Notes on a nanobody against ribosome-binding factor A

Target, ribosome-binding factor A from an Acidobacteriota bacterium (possibly one domain of it): MQPSRRPQRIALQIQHEVSVMISRDMKDRRVGFVTVTGVQMSPDLRHARIFVSLMGSEEEKKESMDTLTHAAGWIRRELGQRIRMKFVPEIAFLTDTSQDYGRHIDELIDKIHGNTDE
Starting binder, a nanobody: QVQLVESGGGSVQAGGSLRLSCAASGKTDSIFAMGWFRQAPGKEREGVAALRTYSGRTYYADSVKGRFTVSLDNAKNTVYLQMNSLKPEDTALYYCAAGMSFGGRLLEPEDYKYWGQGTQVTVSA

Computed backbone of the complex, before any changes:
């Protein structure tokens, strides 16, 4: 059997539940300023990296990230109540940023020119 | 889940001061933003002042900047609005609000899930 699939299932459950927690403030309201885009579990299942996409000015993005980081303990406790887990991981919030954007641009250049080493 | 109770409203002459209080009870560890709103008769409810509970960062409507100060006493789970240099235009029912806003503008009603019943402020000329 394939017990190695448990980290992927846990990551998807965390993504779902954190997304629900964040969106509760947006009932009957605007598009959210914070979107969960993915979750990466550590191999030992003790840590979860929660990737988010942020909207707004740079100052607003910083404030959103600071608020999420401050709330991490509360979010972790809520996860423990919502998801049956052997061990509730520590969580950290990160943005999905410039590295992927830069790679995307490089990939487009490669597709246009074929085999370039730029 | 979260209950909010305002107090401190009343009548004052223009130029006077009042301090509003809002005590939060219940599952207050889920509150990351608190704010004050007001509604005068025949007008829309408008944001007055707000803060983020963790950082203490504050936001004010232009009409009250320099006159009003919002603050938080974490030990008492109580937010205050110190209102100085009051004008007749400040006459309104003042509401306390609390929510889990992780981003965006804190002076919009949509930022908040929990609301108090309001406390009346009347400023006579």
């Amino acid at each position: 059997m394939q017990p190695s699939r448990r980290p992927q299932r846990i990551a998807l459950q965390i993504q779902h539940e954190v997304s629900v927690m964040i969106s509760r403030d947006m009932k009957d309201r605007r598009v959210g300023f914070v979107t969960v885009t993915g979750v990466q579990m550590s191999p030992d299942l003790r840590h979860a990296r929660i990737f988010v996409s942020l909207m707004g000015s740079e100052e607003e993005k910083k404030e959103s990230m600071d608020t999420l980081t401050h709330a991490a303990g509360w979010i972790r406790r809520e996860l423990g109540q919502r998801i049956r887990m052997k061990f509730v991981p520590e969580i950290a919030f990160l943005t999905d940023t410039s590295q992927d954007y830069g790679r995307h641009i490089d990939e487009l250049i490669d597709k246009i020119h074929g085999n370039t080493d730029e | 889940q979260v209950q909010l109770v305002e107090s401190g409203g009343g009548s004052v002459q223009a130029g006077g001061s009042l301090r509003l209080s809002c005590a939060a009870s219940g599952k207050t560890d889920s509150i990351f933003a608190m704010g004050w709103f007001r509604q005068a008769p025949g007008k829309e409810r408008e944001g007055v002042a707000a803060l983020r509970t963790y950082s203490g960062r504050t936001y004010y409507a232009d009409s009250v900047k320099g006159r009003f100060t919002v603050s938080l006493d974490n030990a008492k789970n109580t937010v205050y609005l110190q209102m100085n240099s009051l004008k007749p235009e400040d006459t309104a029912l003042y509401y306390c609000a609390a929510g889990m806003s992780f981003g965006g503008r804190l002076l919009e009603p949509e930022d908040y899930k929990y609301w108090g019943q309001g406390t009346q402020v009347t400023v006579s000329a």

Residues are numbered sequentially along each chain as shown, not by an antibody scheme. The structures and the outcomes below are all computed predictions; nothing here was measured.

The site on the target mixes charge and grease. Its helical residues include an acidic group, Glu59, Glu60, Glu63 and Asp66, and a more hydrophobic stretch, Leu68, Ala71 and Trp74, with His70 among them and Arg77 beyond. Nearby loops add the basic Arg24 and Arg30, along with Phe33. The starting binder meets this surface with all three of its loops. In CDR1, Asp29 forms a salt bridge with target Arg77, and Phe32 lies against His70, Ala71 and Trp74. In CDR2, Arg52 and Arg57 pair with the glutamates, while Tyr54 rests on Asp66, Thr67 and His70. In CDR3, Phe102 reaches Ile22, Thr67, Leu68 and Ala71. Each mutant below is built on the running best and compared with it.

1. Glycine 104 to tryptophan, in CDR3. Predicted binding outlook: likely negative, so the starting design remains the running best. Gly104 makes only slight contact with target Phe33. The model does not place Trp104 reliably, so its new contacts cannot be read. One possible reason is size: tryptophan is the largest side chain, and it replaces a residue that has none.

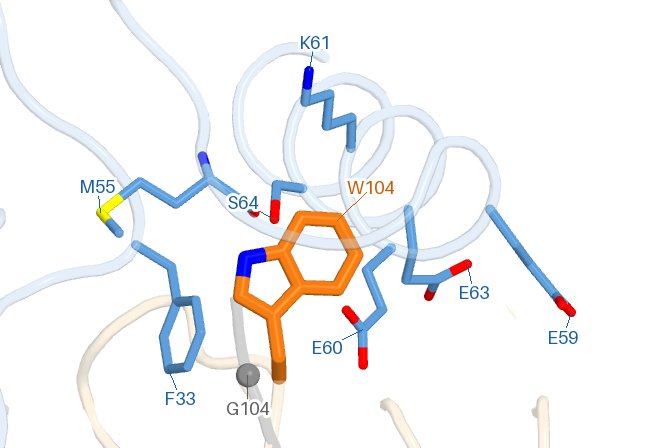
Glycine 104 to tryptophan, with the variant laid onto the earlier design's pose; the old side chain is gray, the new one orange, and target residues Phe33, Glu59, Glu60, Glu63 and Ser64 are among those in blue. These views use one predicted model apiece and draw its polar contacts as dashes; the text counts only contacts that most of the models share.

2. Tyrosine 54 to alanine, in CDR2, with serine 101 to proline, in CDR3. Following these mutations, the binder is predicted to bind the target far more strongly, and the double mutant becomes the running best. Ala54 keeps only His70 of the three target residues Tyr54 touched. Pro101 gains a hydrogen bond from its backbone to Thr67, where Ser101 had little contact. The whole pose shifts, and Met100 and Phe102 now reach target Met26. The two mutations arrive together, so this result alone cannot say which one matters.

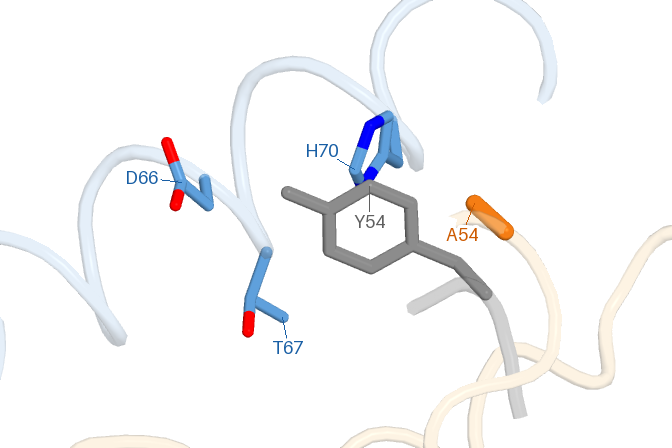
Tyrosine 54 to alanine, shown with target residues Asp66, Thr67 and His70.

3. Glycine 104 to valine. Introduced into the running best, this mutation is predicted to produce a large loss in binding to the target, and it is not kept. Gly104 sits at the edge of contact with target Glu63, and Val104 has no dependable position in the model. Perhaps valine's purely nonpolar side chain has little to offer a charged neighbour.

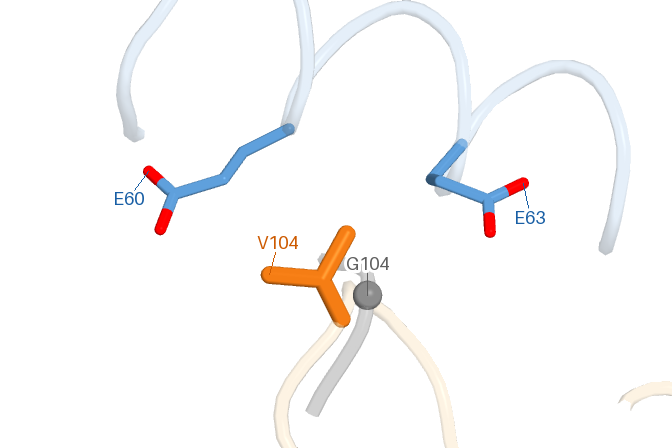
Glycine 104 to valine, shown with target residues Glu60 and Glu63.

4. Glycine 103 to valine, in CDR3. Predicted binding outlook: strongly negative; the running best is unchanged. The backbone of Gly103 hydrogen-bonds to target Ser64. With valine the local placement is too uncertain to tell whether that bond survives. A plausible reading is that this spot has little room for a side chain.

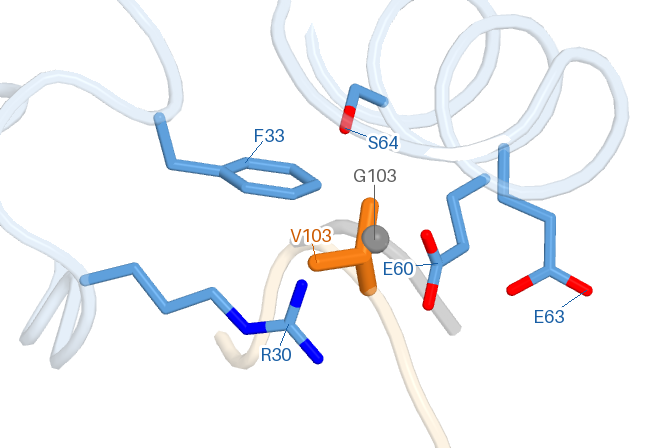
Glycine 103 to valine, shown with target residues Arg30, Phe33, Glu60, Glu63 and Ser64.

5. Phenylalanine 32 to leucine, in CDR1. Following this mutation, the binder is predicted to bind the target far more weakly, and the running best stands. Phe32 covers target His70, Ala71 and Trp74, two of them aromatic. Leu32 is still hydrophobic but has no ring, and the model cannot settle where it goes. The loss of aromatic surface may be what costs the mutant.

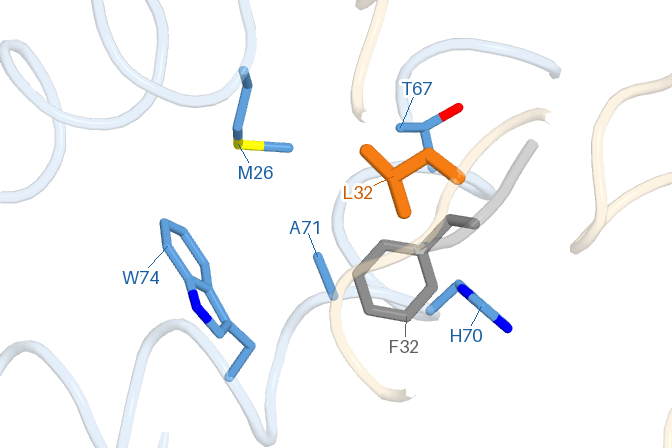
Phenylalanine 32 to leucine, shown with target residues Met26, Thr67, His70, Ala71 and Trp74.

6. Glycine 103 to serine. Introduced into the running best, this mutation is predicted to produce a large loss in binding to the target, so it is set aside. Yet the backbone bond to Ser64 survives, and Ser103 adds contact with target Phe33. Arg52 also gains a hydrogen bond to the backbone of Glu63. Against that, Phe102 loses Asp28 and Phe33, and Met100 loses Met26. Even a small side chain at 103 may disturb its neighbours, though the contacts do not settle the matter.

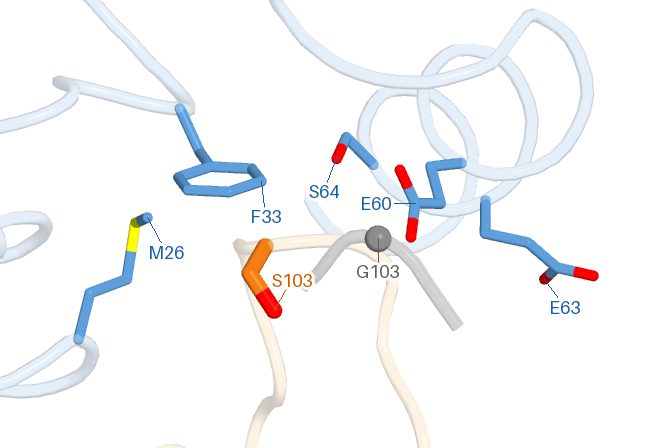
Glycine 103 to serine, shown with target residues Met26, Phe33, Glu60, Glu63 and Ser64.

7. Tyrosine 112 to aspartate, late in CDR3. Predicted binding outlook: strongly negative, and the running best carries on. Tyr112 has only a marginal contact with target Lys27. A negative charge near a lysine might be expected to help, but Asp112 is not placed with confidence. The contacts do not explain this loss.

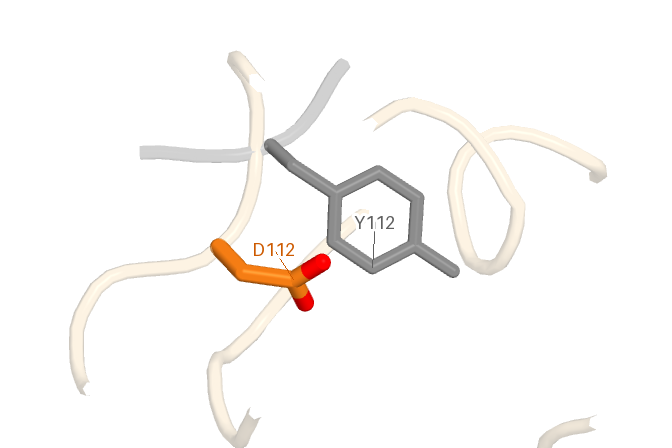
Tyrosine 112 to aspartate, with no target residue close enough to be drawn.

8. Phenylalanine 102 to tryptophan, in CDR3. Following this mutation, the binder is predicted to bind the target far more weakly, and it is dropped. Phe102 is the most widely connected residue in the running best, touching target Ile22, Met26, Asp28, Phe33, Val34, Ser64, Thr67 and Leu68. Trp102 is aromatic too, but its position is unresolved. So closely surrounded a site may not accept the larger ring system.

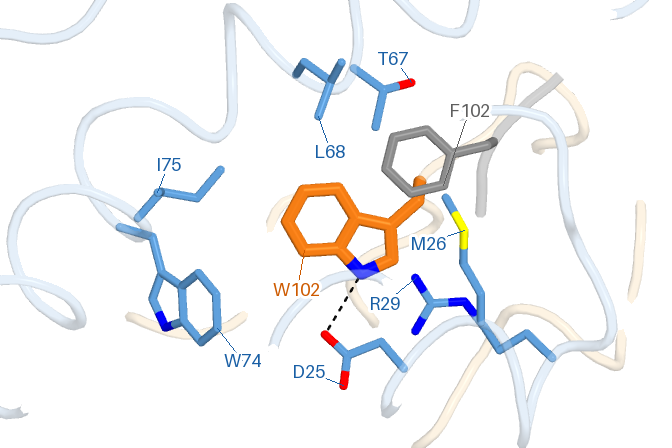
Phenylalanine 102 to tryptophan, shown with target residues Asp25, Met26, Arg29, Thr67, Leu68, Trp74 and Ile75.

9. Arginine 105 to histidine, in CDR3. Introduced into the running best, this mutation is predicted to produce a large loss in binding to the target, and the running best is kept. Arg105 lies against target Phe33 but also sits near Arg30, a like charge. His105 holds no lasting contact with the target, although Asp111 picks up a salt bridge with Arg29. Losing the contact with Phe33 may outweigh any relief from the like charges.

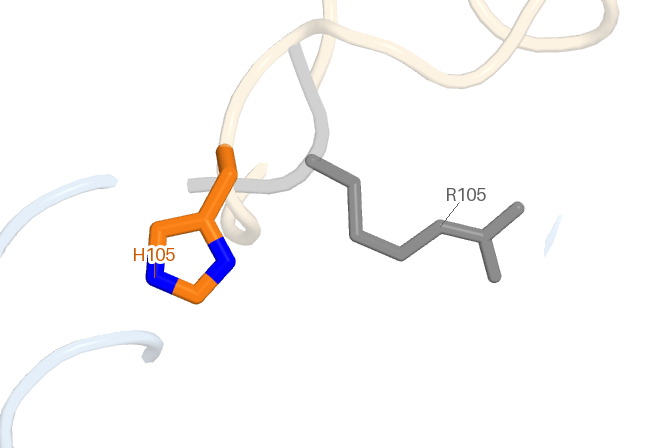
Arginine 105 to histidine, with the old binder laid onto the new pose and no target residue close enough to be drawn.

10. Aspartate 29 to serine, in CDR1, with aspartate 111 to methionine, in CDR3. Predicted binding outlook: strongly negative; neither mutation is carried forward. Asp29 forms a salt bridge with target Arg77, and uncharged Ser29 cannot. Met111 gains contact with Phe33, where Asp111 only brushed Lys27, and Arg105 forms a new salt bridge with Glu60. The lost salt bridge is a reasonable suspect, but the two mutations are not separated.

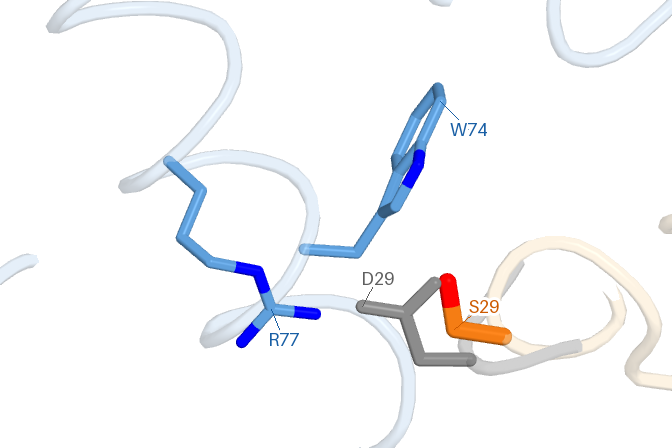
Aspartate 29 to serine, shown with target residues Trp74 and Arg77.

11. Arginine 57 to methionine, in CDR2, with arginine 105 to glutamate, in CDR3. Following these mutations, the binder is predicted to bind the target far more weakly, and the running best holds. Arg57 forms salt bridges with target Glu59 and Glu63, which uncharged methionine cannot replace. Glu105 would suit the charge of nearby Arg30, but the model places neither new side chain reliably. The pair shares the loss.

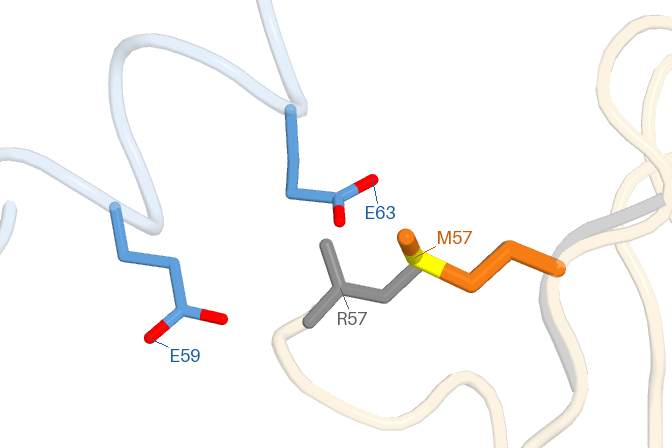
Arginine 57 to methionine, with the variant laid onto the earlier design's pose and target residues Glu59 and Glu63 drawn.

12. Arginine 52 to lysine, in CDR2. Introduced into the running best, this mutation is predicted to produce a large loss in binding to the target, so arginine stays. Arg52 forms a salt bridge with target Glu63 and a hydrogen bond to Thr67. Lysine keeps the positive charge, yet its placement is unclear. Charge alone therefore does not seem to be enough here.

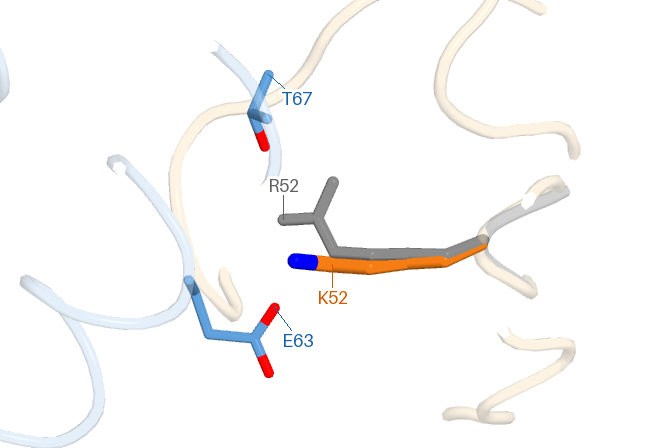
Arginine 52 to lysine, with the variant laid onto the earlier design's pose and target residues Glu63 and Thr67 drawn.

13. Glycine 104 to proline. Predicted binding outlook: strongly negative, and the running best is untouched. Pro104 does gain contact with target Phe33 and Glu60, but the pose moves. Phe32 loses His70, and both Met100 and Phe102 lose Met26. The new local contacts may not repay what is given up elsewhere.

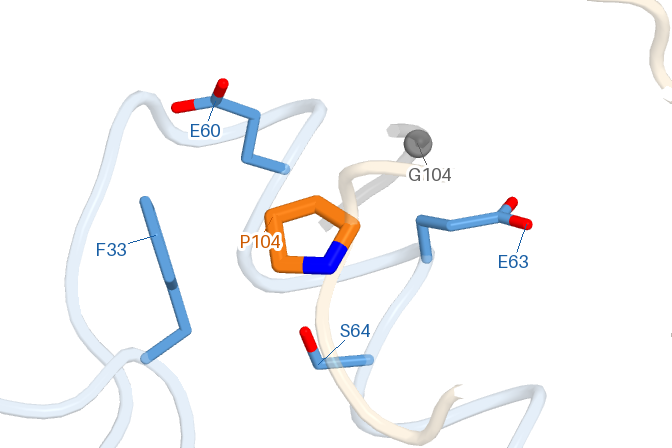
Glycine 104 to proline, shown with target residues Phe33, Glu60, Glu63 and Ser64.

14. Glycine 103 to histidine. Following this mutation, the binder is predicted to bind the target far more weakly, and glycine is retained. The backbone bond from Gly103 to target Ser64 can no longer be traced, because His103 is not confidently placed. As with valine and serine, a side chain of any kind may be the difficulty.

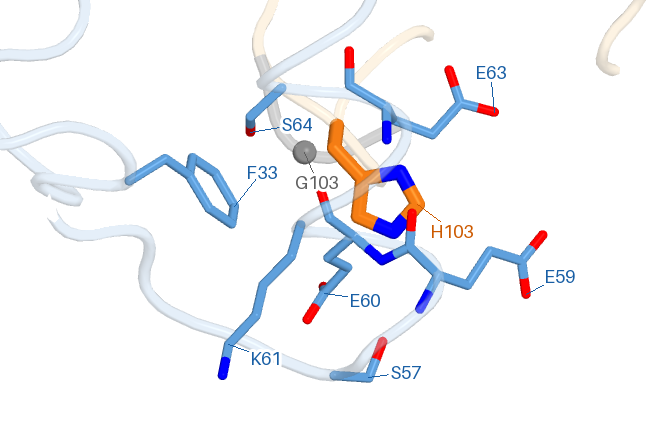
Glycine 103 to histidine, with the variant laid onto the earlier design's pose and target residues including Phe33, Glu60, Glu63 and Ser64 drawn.

15. Alanine 54 to tyrosine. Introduced into the running best, this mutation is predicted to produce a gain in binding to the target, and the mutant becomes the running best. Ala54 touches only His70; Tyr54 covers Asp66 and His70 and hydrogen-bonds to Thr67. A larger, aromatic side chain with a polar hydroxyl probably suits this mixed patch better. The running best now differs from the starting design only by Pro101, so that proline is predicted to help on its own.

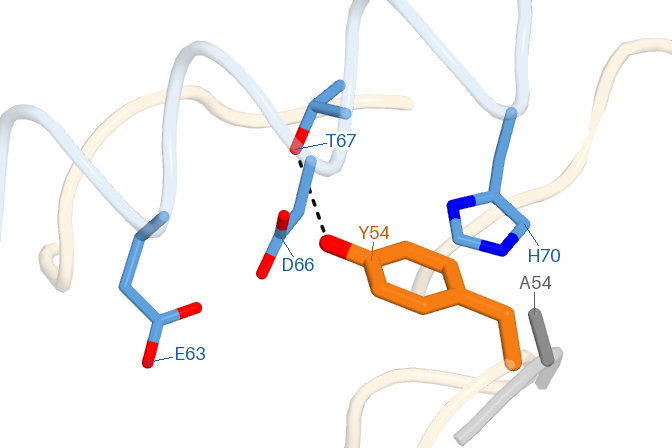
Alanine 54 to tyrosine, shown with target residues Glu63, Asp66, Thr67 and His70.

16. Aspartate 29 to glycine with glycine 103 to serine. Predicted binding outlook: strongly negative; the running best survives intact. Gly29 gives up the salt bridge with target Arg77 and keeps only a faint contact with Trp74. Ser103 retains the backbone bond to Ser64 and meets Phe33, but Phe102 loses Asp28, Phe33 and Ser64. Serine 103 was already unfavorable alone, so the share due to position 29 stays unknown.

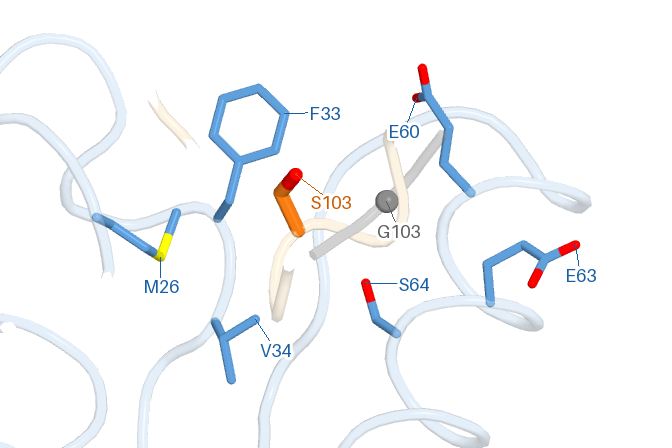
Glycine 103 to serine, shown with target residues Met26, Phe33, Val34, Glu60, Glu63 and Ser64.

17. Glycine 104 to threonine. Following this mutation, the binder is predicted to bind the target more strongly, and it becomes the running best. Gly104 only grazes Glu60 and Glu63, whereas Thr104 sits against Glu59 and Glu60 and hydrogen-bonds to Glu60. Valine is similar in size and failed here, so threonine's polar hydroxyl is the likelier advantage. Some contacts are traded away: Tyr59 loses its hydrogen bond to Glu63, and Met100 and Phe102 lose Met26.

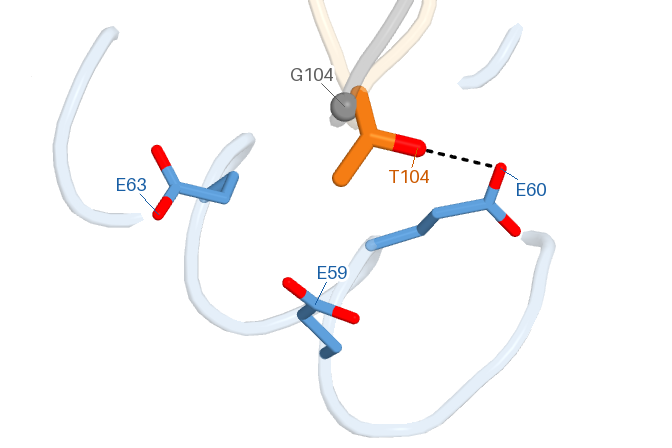
Glycine 104 to threonine, shown with target residues Glu59, Glu60 and Glu63.

The last mutant is the overall best, predicted to bind far more strongly than the starting design, from which it differs by proline 101 and threonine 104: QVQLVESGGGSVQAGGSLRLSCAASGKTDSIFAMGWFRQAPGKEREGVAALRTYSGRTYYADSVKGRFTVSLDNAKNTVYLQMNSLKPEDTALYYCAAGMPFGTRLLEPEDYKYWGQGTQVTVSA

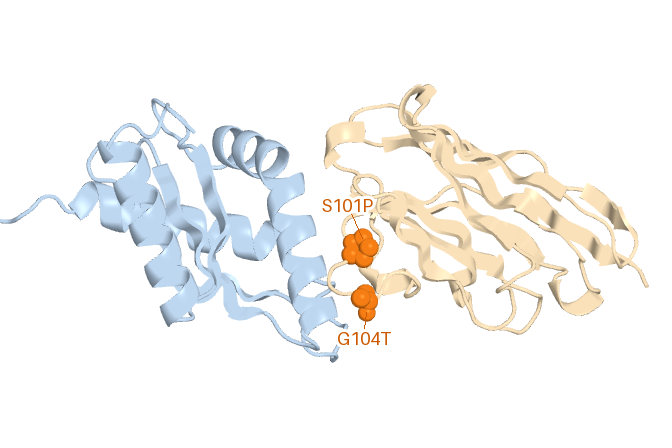
The whole final complex, with the target in pale blue, the binder in pale orange, and the side chains that differ from the start as orange spheres.

What does this target want from a binder? The predictions favor aromatic side chains at three positions: Phe32 against His70, Ala71 and Trp74; Tyr54 over Asp66, Thr67 and His70; and Phe102 among Ile22, Phe33, Val34, Thr67 and Leu68. Leucine at 32, alanine at 54 and tryptophan at 102 all look worse, so neither grease alone nor a bigger ring is a safe substitute.

Facing the target's glutamates, they favor arginine at 52, where lysine falls short despite its charge. Arginine 57 and aspartate 29 make sensible salt bridges and are worth keeping, but each was replaced only alongside another mutation, so their individual worth is unproven. Arginine 105 is also favored over histidine, even with like charges nearby.

In CDR3, small differences count. Proline 101 is favored over serine. Position 103 should stay glycine, since valine, serine and histidine all bring large predicted losses. Position 104 accepts threonine, which can hydrogen-bond to Glu60, but not tryptophan, valine or proline. Tyrosine 112 is best left alone, at least in preference to aspartate, for reasons the contacts do not reveal. The broader caution is that a new contact is not a gain in itself: several mutants add one and are still predicted to bind far more weakly.